Interviewer: What is the starting design, and how does it sit on its target?

Designer: It is a nanobody against the 1,6-anhydro-N-acetylmuramyl-L-alanine amidase AmpD, and the model cannot place it with confidence. Every structure and outcome here is a computed prediction, unverified by measurement.

Interviewer: So we have these chains, each numbered sequentially, without an antibody numbering scheme.

Target: MTTPNINNGWLPQAQHRESPHADERPDANDISVLVVHGISLPAGEFGGPYIDDLFMGTLDTSAHPDFAVLEGLRVSAHCLIRRDGELIQYVPFHRRAWHAGRSHYCGRRRCNDFTIGIELEGTDHQPYTNEQYQRLAEVARQLIEYYPGLTRRRIVGHEHIAPVRKTDPGPAFDWQRFHQLLSKKV

Starting nanobody: QVQLQESGGGLVQPGGSLRLSCAASGRISGTYHMSWFRQAPGKEREFVAVALGSTGKTFYADSVQGRFTVSRDDAKNTVYLQMNSLKPEDTAVYYCAILVLDGPGIYYDYWGQGTQVTVSA

Structure prediction before any mutation:
């Protein structure tokens, strides 16, 4: 039995919710870095609808006091992995998601152009879940197999491409554990 | 690269007023919001007010609504906080912060060093 293929930029095992917060990559053949993010919305709260609403462009900024600052924000990730390992995909990988902001990687600017963004529901101080590590490793293996420019050495955090400005996925994310899982073949 | 410097803090009696300012140095590309936060001793940093760069609208924490006014001068890259009817519970270090509208979440991109406001009877 082989692992599921990526189908026209979509993971077959993901829930698909195509976002309007996407556009064309400058070079659809240049998909070469995976960026891991952390997110909770409201901050420190899990399981609610607001991350999905944000990435779908449907967030009601009056729904919570903390959301006023999100007015006018047009952002998305390719995927979200919730605390229980639920996987949602918003943008097919050949299209550009809007996740990196002002960023640099190995001398290249505009990291949205050539990266895949995966958000993990979490915070800087709470451990990520076993289900999240397993799901992230599963998806990362599929991406490495499918995209020849993407390797294990080209997986970084948002904090690494936007240092000082961004801290996610932060010290709560165990990179050693993730890379150990990534090294295990299925 | 971008630096934020708050000023205008000090000691004031209950019922008094202070005006804080925060100037940004350096270039900030794109749309951005300018906000005030505060942190009292032993408490977590909390939101105070924001002046949105997208629409010009302002928003306030419930605890300061009607007493504080935030404004911005984009030509000077400066945000102001007019604080009226000050109470002892307003005692805190006040920080300005900038959120650039270029990524997901509510992660502020730049923070100032803070200015102390003390309201004592």
């Amino acid at each position: 039995m082989t692992t599921p293929n990526i189908n026209n930029g979509w993971l077959p095992q993901a829930q698909h919710r195509e976002s309007p917060h996407a556009d064309e990559r400058p070079d659809a053949n240049d998909i070469s870095v995976l960026v891991v993010h952390g997110i909770s919305l409201p901050a420190g709260e899990f399981g609610g609808p607001y991350i999905d609403d944000l990435f779908m462009g449907t967030l009601d900024t009056s729904a919570h006091p903390d959301f006023a600052v999100l007015e006018g924000l047009r952002v998305s990730a390719h995927c979200l992995i919730r605390r229980d390992g639920e996987l949602i995909q918003y943008v097919p990988f050949h299209r550009r998601a809007w996740h990196a902001g002002r960023s640099h990687y190995c001398g290249r600017r505009r990291c949205n152009d050539f990266t895949i963004g995966i958000e993990l529901e979490g915070t800087d101080h709470q451990p990520y879940t076993n289900e999240q590590y397993q799901r992230l490793a599963e998806v990362a293996r599929q991406l490495i197999e499918y995209y020849p420019g993407l390797t294990r050495r080209r997986i970084v955090g948002h904090e690494h491409i936007a240092p000082v400005r961004k801290t996610d996925p932060g010290p709560a994310f165990d990179w050693q554990r993730f890379h150990q899982l990534l090294s295990k073949k299925v | 690269q971008v630096q934020l410097q708050e000023s205008g803090g000090g000691l004031v009696q209950p019922g008094g007023s202070l005006r804080l300012s925060c100037a940004a140095s350096g270039r900030i590309s794109g749309t951005y919001h300018m906000s005030w936060f505060r942190q009292a001793p032993g408490k977590e940093r909390e939101f105070v007010a924001v002046a949105l760069g997208s629409t010009g609208k302002t928003f306030y924490a419930d605890s300061v609504q009607g007493r504080f006014t935030v404004s911005r001068d984009d030509a000077k890259n400066t945000v102001y906080l007019q604080m009226n009817s000050l109470k002892p519970e307003d005692t805190a270090v006040y920080y300005c912060a900038i959120l650039v509208l270029d990524g997901p979440g509510i992660y502020y991109d730049y923070w100032g060093q803070g200015t102390q406001v003390t309201v004592s009877a």

What does S54D do in CDR2?

Designer: With the pose uncertain, the binder's Ser54 has no assignable contacts. The calculation disfavors the mutant, which also lacks a reliable pose, so the reason is unclear.

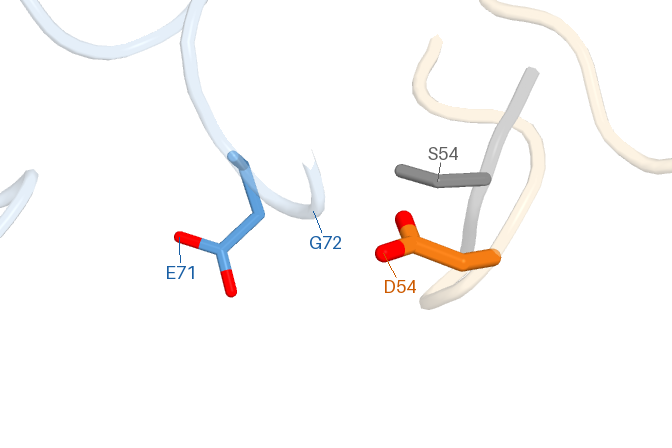
S54D beside target Glu71 and Gly72, with the old side chain gray, the new one orange and target residues blue. Each close-up shows one of several predicted models, with close polar atoms joined by dashes; only those that persist from model to model count as bonds in the text.

Interviewer: And S54N, at the same serine?

Designer: That is favored and becomes the incumbent, the best design so far. The binder's Asn54 hydrogen-bonds to the backbone of target Glu71. A neutral amide can donate a hydrogen bond where aspartate cannot, and it avoids putting negative charge near a glutamate, which may explain the difference.

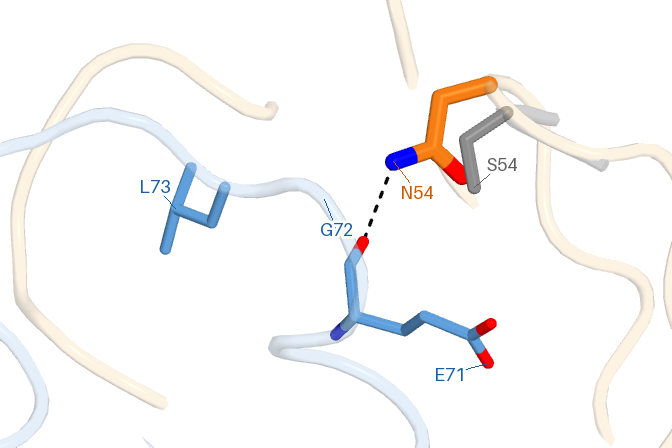
S54N with target Glu71, Gly72 and Leu73.

Interviewer: Nearby, the binder's Leu52 rests against target Glu71. What about L52A?

Designer: It is strongly disfavored, and the pose becomes uncertain. Alanine probably leaves too little side chain to reach that target loop.

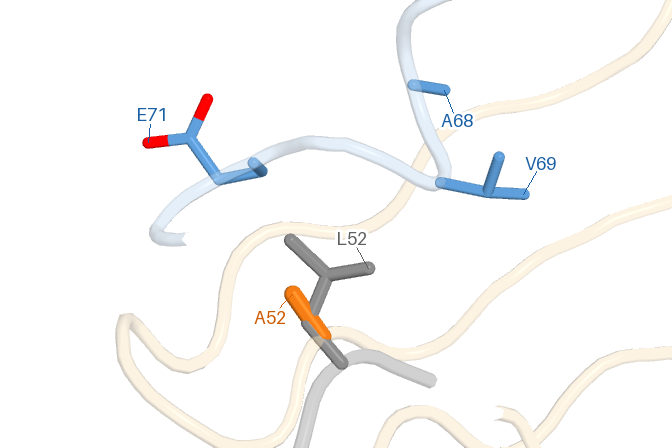
L52A with target Ala68, Val69 and Glu71.

Interviewer: How does S29D/H33Q/L52W fare?

Designer: Besides Leu52, this alters CDR1, where the binder's Ser29 hydrogen-bonds to target Arg102, and its His33 lies against target Val69 and hydrogen-bonds to that residue's backbone. The calculation strongly disfavors the combination and finds no dependable pose. Tryptophan may be too bulky, or glutamine a poor substitute for the ring, but no edit can be singled out.

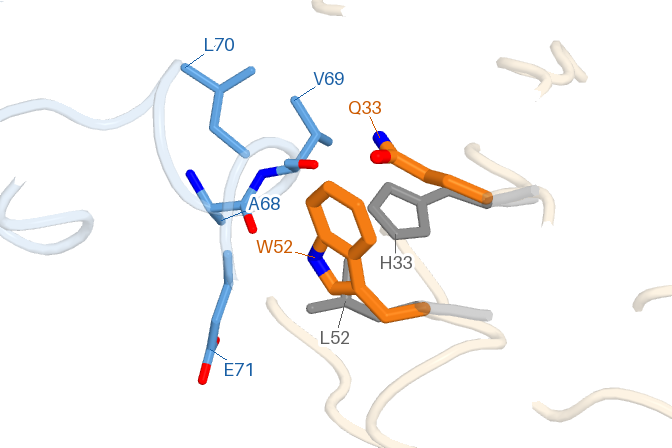
L52W and H33Q laid onto the earlier pose, near target Ala68, Val69, Leu70 and Glu71.

Interviewer: In CDR3, the binder's Tyr110 leans on target Arg165. What happens with Y110W?

Designer: The mutant is disfavored and cannot be placed reliably. Either ring can lie against arginine in principle, so perhaps the larger indole fits this spot less well.

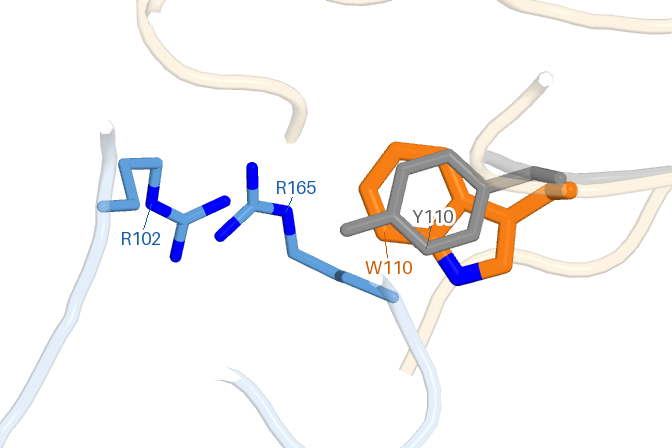
Y110W with target Arg102 and Arg165.

Interviewer: What of Y107R, where the binder's tyrosine only grazes target Ser40 and Lys166?

Designer: The calculation favors it, so it joins Asn54 in the incumbent. The binder's Arg107 hydrogen-bonds to target Thr167, and its Asp102 gains a salt bridge to target Lys166, although its Leu52 leaves target Glu71. The gain plausibly comes from giving a loosely engaged position a polar partner and settling CDR3.

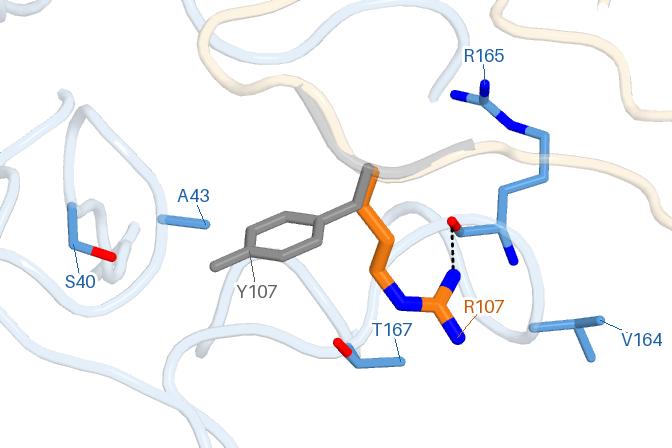
Y107R with target Ser40, Val164, Arg165 and Thr167.

Interviewer: The binder's Ser29 now sits against target Arg102. Does S29T matter?

Designer: The calculation is essentially indifferent, and the incumbent keeps serine. Threonine only brushes that arginine, so its extra methyl seems to add nothing useful.

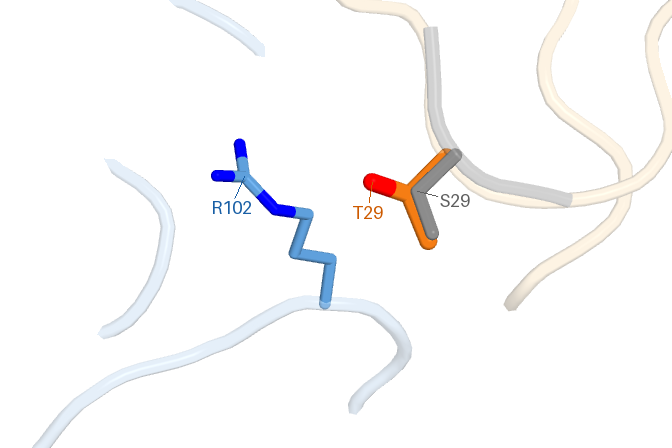
S29T beside target Arg102.

Interviewer: And L101M, where the binder's CDR3 leucine meets target Leu73?

Designer: This edit is favored and carried forward. Methionine keeps that contact, while the binder's Leu52 now packs against target Val69 and its Ile106 against target Leu41. An unbranched, flexible side chain may let the surrounding hydrophobic residues seat more closely.

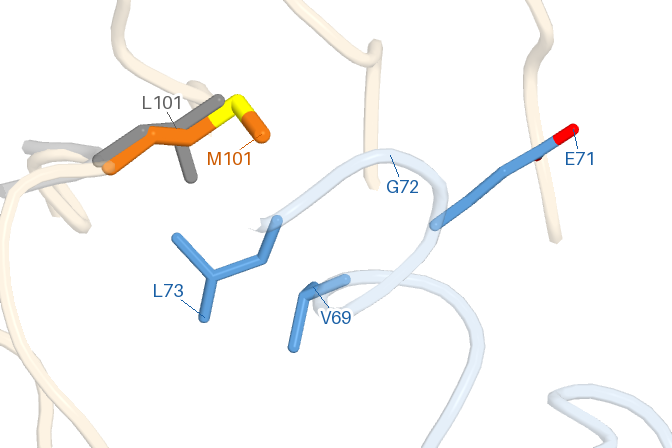
L101M with target Val69, Glu71, Gly72 and Leu73.

Interviewer: The binder's Pro104 nestles against target Phe55, Val75 and His99. What does P104S do?

Designer: It is heavily disfavored. Serine makes only glancing contact with target His37, Ile39, Glu119, His158 and Lys166. The binder's Arg107 gains a hydrogen bond to the backbone of target Gly38 and contact with target Asp168, but these do not compensate. Proline likely supplies both a nonpolar surface and a constrained loop shape.

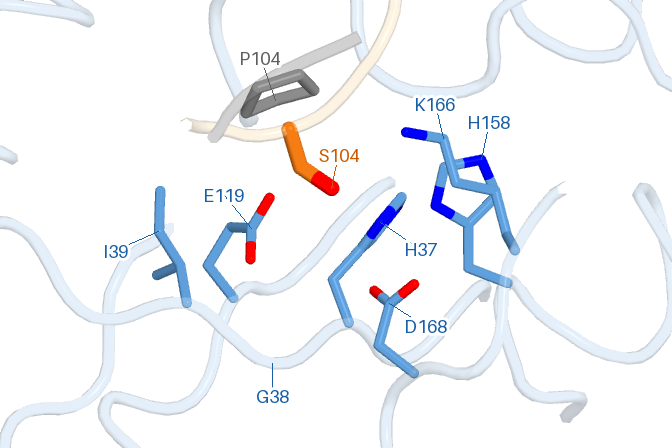
P104S with target His37, Ile39, Glu119, His158 and Lys166.

Interviewer: What about S29Y/F59H/R107Y?

Designer: Going in, the binder's Ser29 touches and hydrogen-bonds to target Arg102, its CDR2 Phe59 lies on target Ala68, and its Arg107 hydrogen-bonds to target Thr167. The calculation favors the mutant, and all three edits enter the incumbent. Tyr29 packs against target Arg102 without the hydrogen bond, and His59 keeps the contact with target Ala68. The restored Tyr107 hydrogen-bonds to the backbone of target Gly38 and rests on target Asp168. Tyrosine is better engaged here than before, so its worth may depend on the rest of the design, but the credit cannot be divided among the edits.

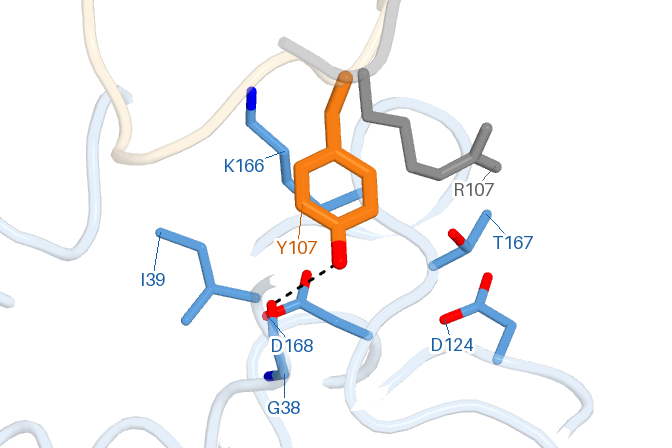
R107Y with target Gly38, Thr167 and Asp168.

Interviewer: On this background, the binder's Pro104 still contacts target Phe55, Val75 and His99. How does P104S do here?

Designer: Again it is strongly disfavored, now without a trustworthy pose. The same result on two backgrounds suggests that the proline itself matters.

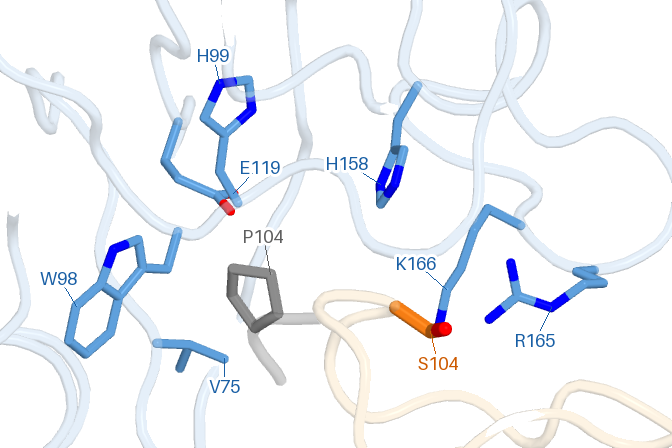
P104S laid onto the earlier pose, near target Val75, Trp98 and His99.

Interviewer: And P104A/D109Y/Y110W?

Designer: Along with that proline, it replaces the binder's Asp109, which forms salt bridges with target Arg165 and Lys166, and its Tyr110. Both also pack against target Arg165. The calculation disfavors this by a wide margin and leaves the pose unresolved. Losing the acid could hurt beside those basic residues, but separate edits at the other two positions are already disfavored, so its share is unknown.

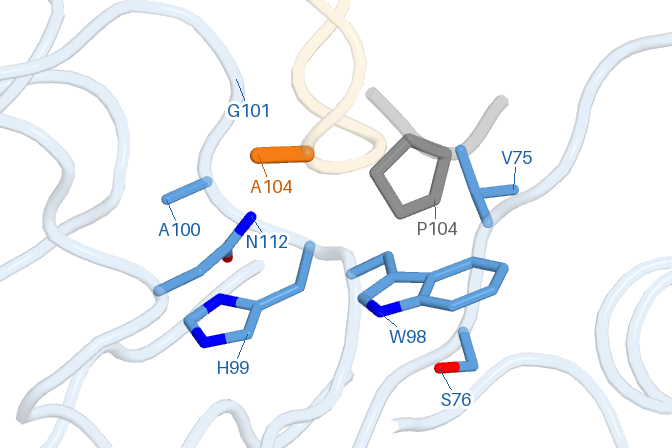
P104A laid onto the earlier pose, near target Val75, Trp98, His99 and Ala100.

Interviewer: The binder's Val100 has only slight contact with target Arg165. What comes of V100G?

Designer: The mutant is sharply disfavored. It adopts a different pose, with glycine making no lasting target contact. So faint a contact hardly explains this; valine may instead support the shape of CDR3, which glycine would loosen.

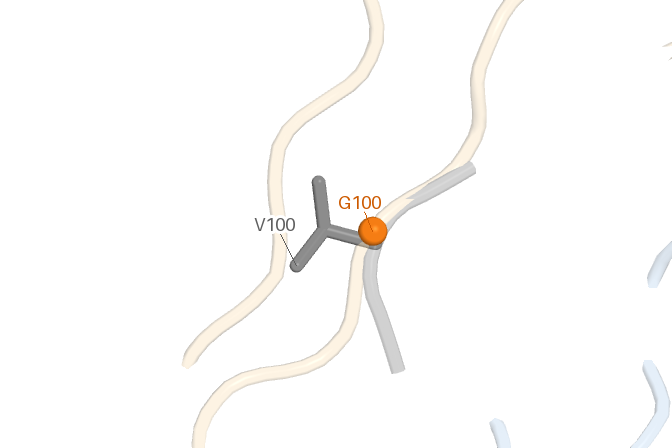
V100G with the old binder laid onto the new pose and no target residue close enough to draw.

Interviewer: What about H33K? The binder's histidine still packs against target Val69 and hydrogen-bonds to its backbone.

Designer: The calculation strongly disfavors it, and no clear pose remains. Lysine can donate hydrogen bonds, but like the earlier glutamine it lacks the compact ring that may allow bonding and packing together.

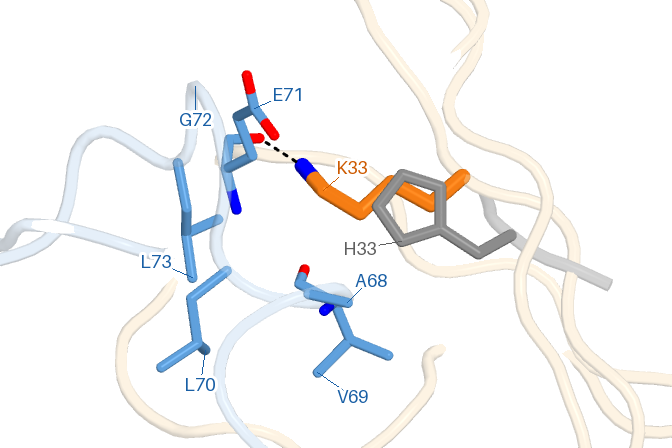
H33K with target Ala68, Val69, Leu70 and Glu71.

Interviewer: And H59R, where the binder's histidine lies on target Ala68?

Designer: It is disfavored by a large margin. Arginine keeps that contact and adds a salt bridge to target Glu71, while the binder's Ile106 gains contact with target Ala43. However, the binder's Val50 and Leu52 come off target Val69, and its Tyr107 loses the hydrogen bond to target Gly38. The new charge pair seems to come at the cost of the wider fit.

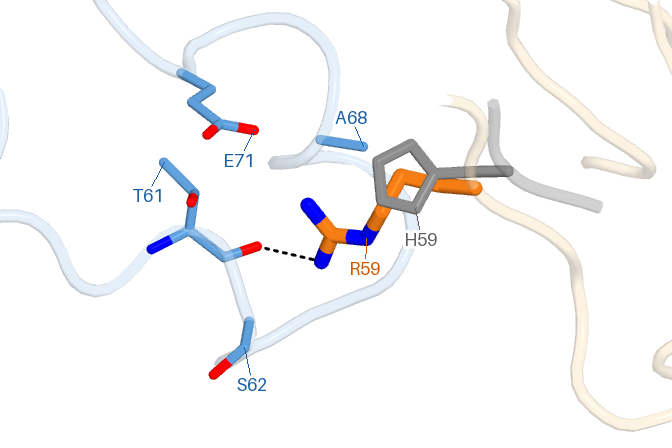
H59R with target Ala68 and Glu71.

Interviewer: Which design comes out best overall?

Designer: The one carrying S29Y/S54N/F59H/L101M, with position 107 back at its original tyrosine. The calculation favors it far above the start, and its predicted interface is confident.

Final nanobody: QVQLQESGGGLVQPGGSLRLSCAASGRIYGTYHMSWFRQAPGKEREFVAVALGNTGKTHYADSVQGRFTVSRDDAKNTVYLQMNSLKPEDTAVYYCAILVMDGPGIYYDYWGQGTQVTVSA

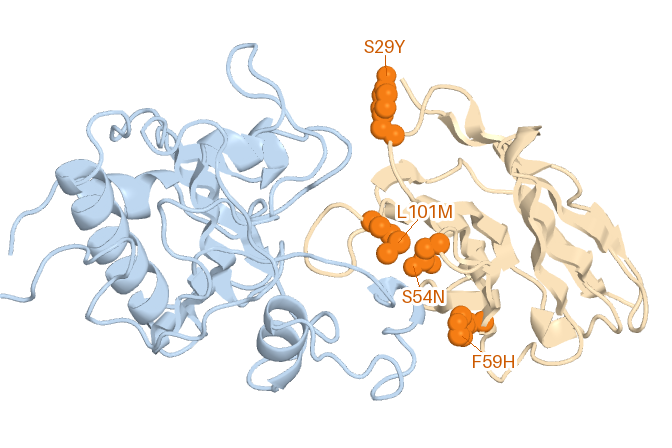
The final complex, with the target pale blue, the binder pale orange and side chains that differ from the start as orange spheres.

Interviewer: What does this target want from a binder?

Designer: The predictions favor close packing around target Val69, supplied by the binder's His33, Val50, Leu52, Leu99 and Ile106, with His33 also bonding to the backbone. Nearby, flexible Met101 covers target Gly72 and Leu73, and His59 sits on target Ala68. Target Glu71 takes a backbone hydrogen bond from the binder's neutral Asn54 and a salt bridge from its Lys57.

In CDR3, they favor Pro104 against target Phe55, Val75 and His99, with Val100 as a likely loop support. The binder's acidic Asp102 and Asp109 pair with target Arg165 and Lys166. Its Tyr110 and Tyr29 lay rings against target Arg165 and Arg102, respectively, and position 107 suits a long side chain able to hydrogen-bond.

On the binder, the predictions argue against shrinking Leu52 or Val100, replacing His33 or Pro104, enlarging Tyr110, or placing aspartate at 54. They also disfavor arginine at 59, where an added salt bridge accompanies lost packing around target Val69.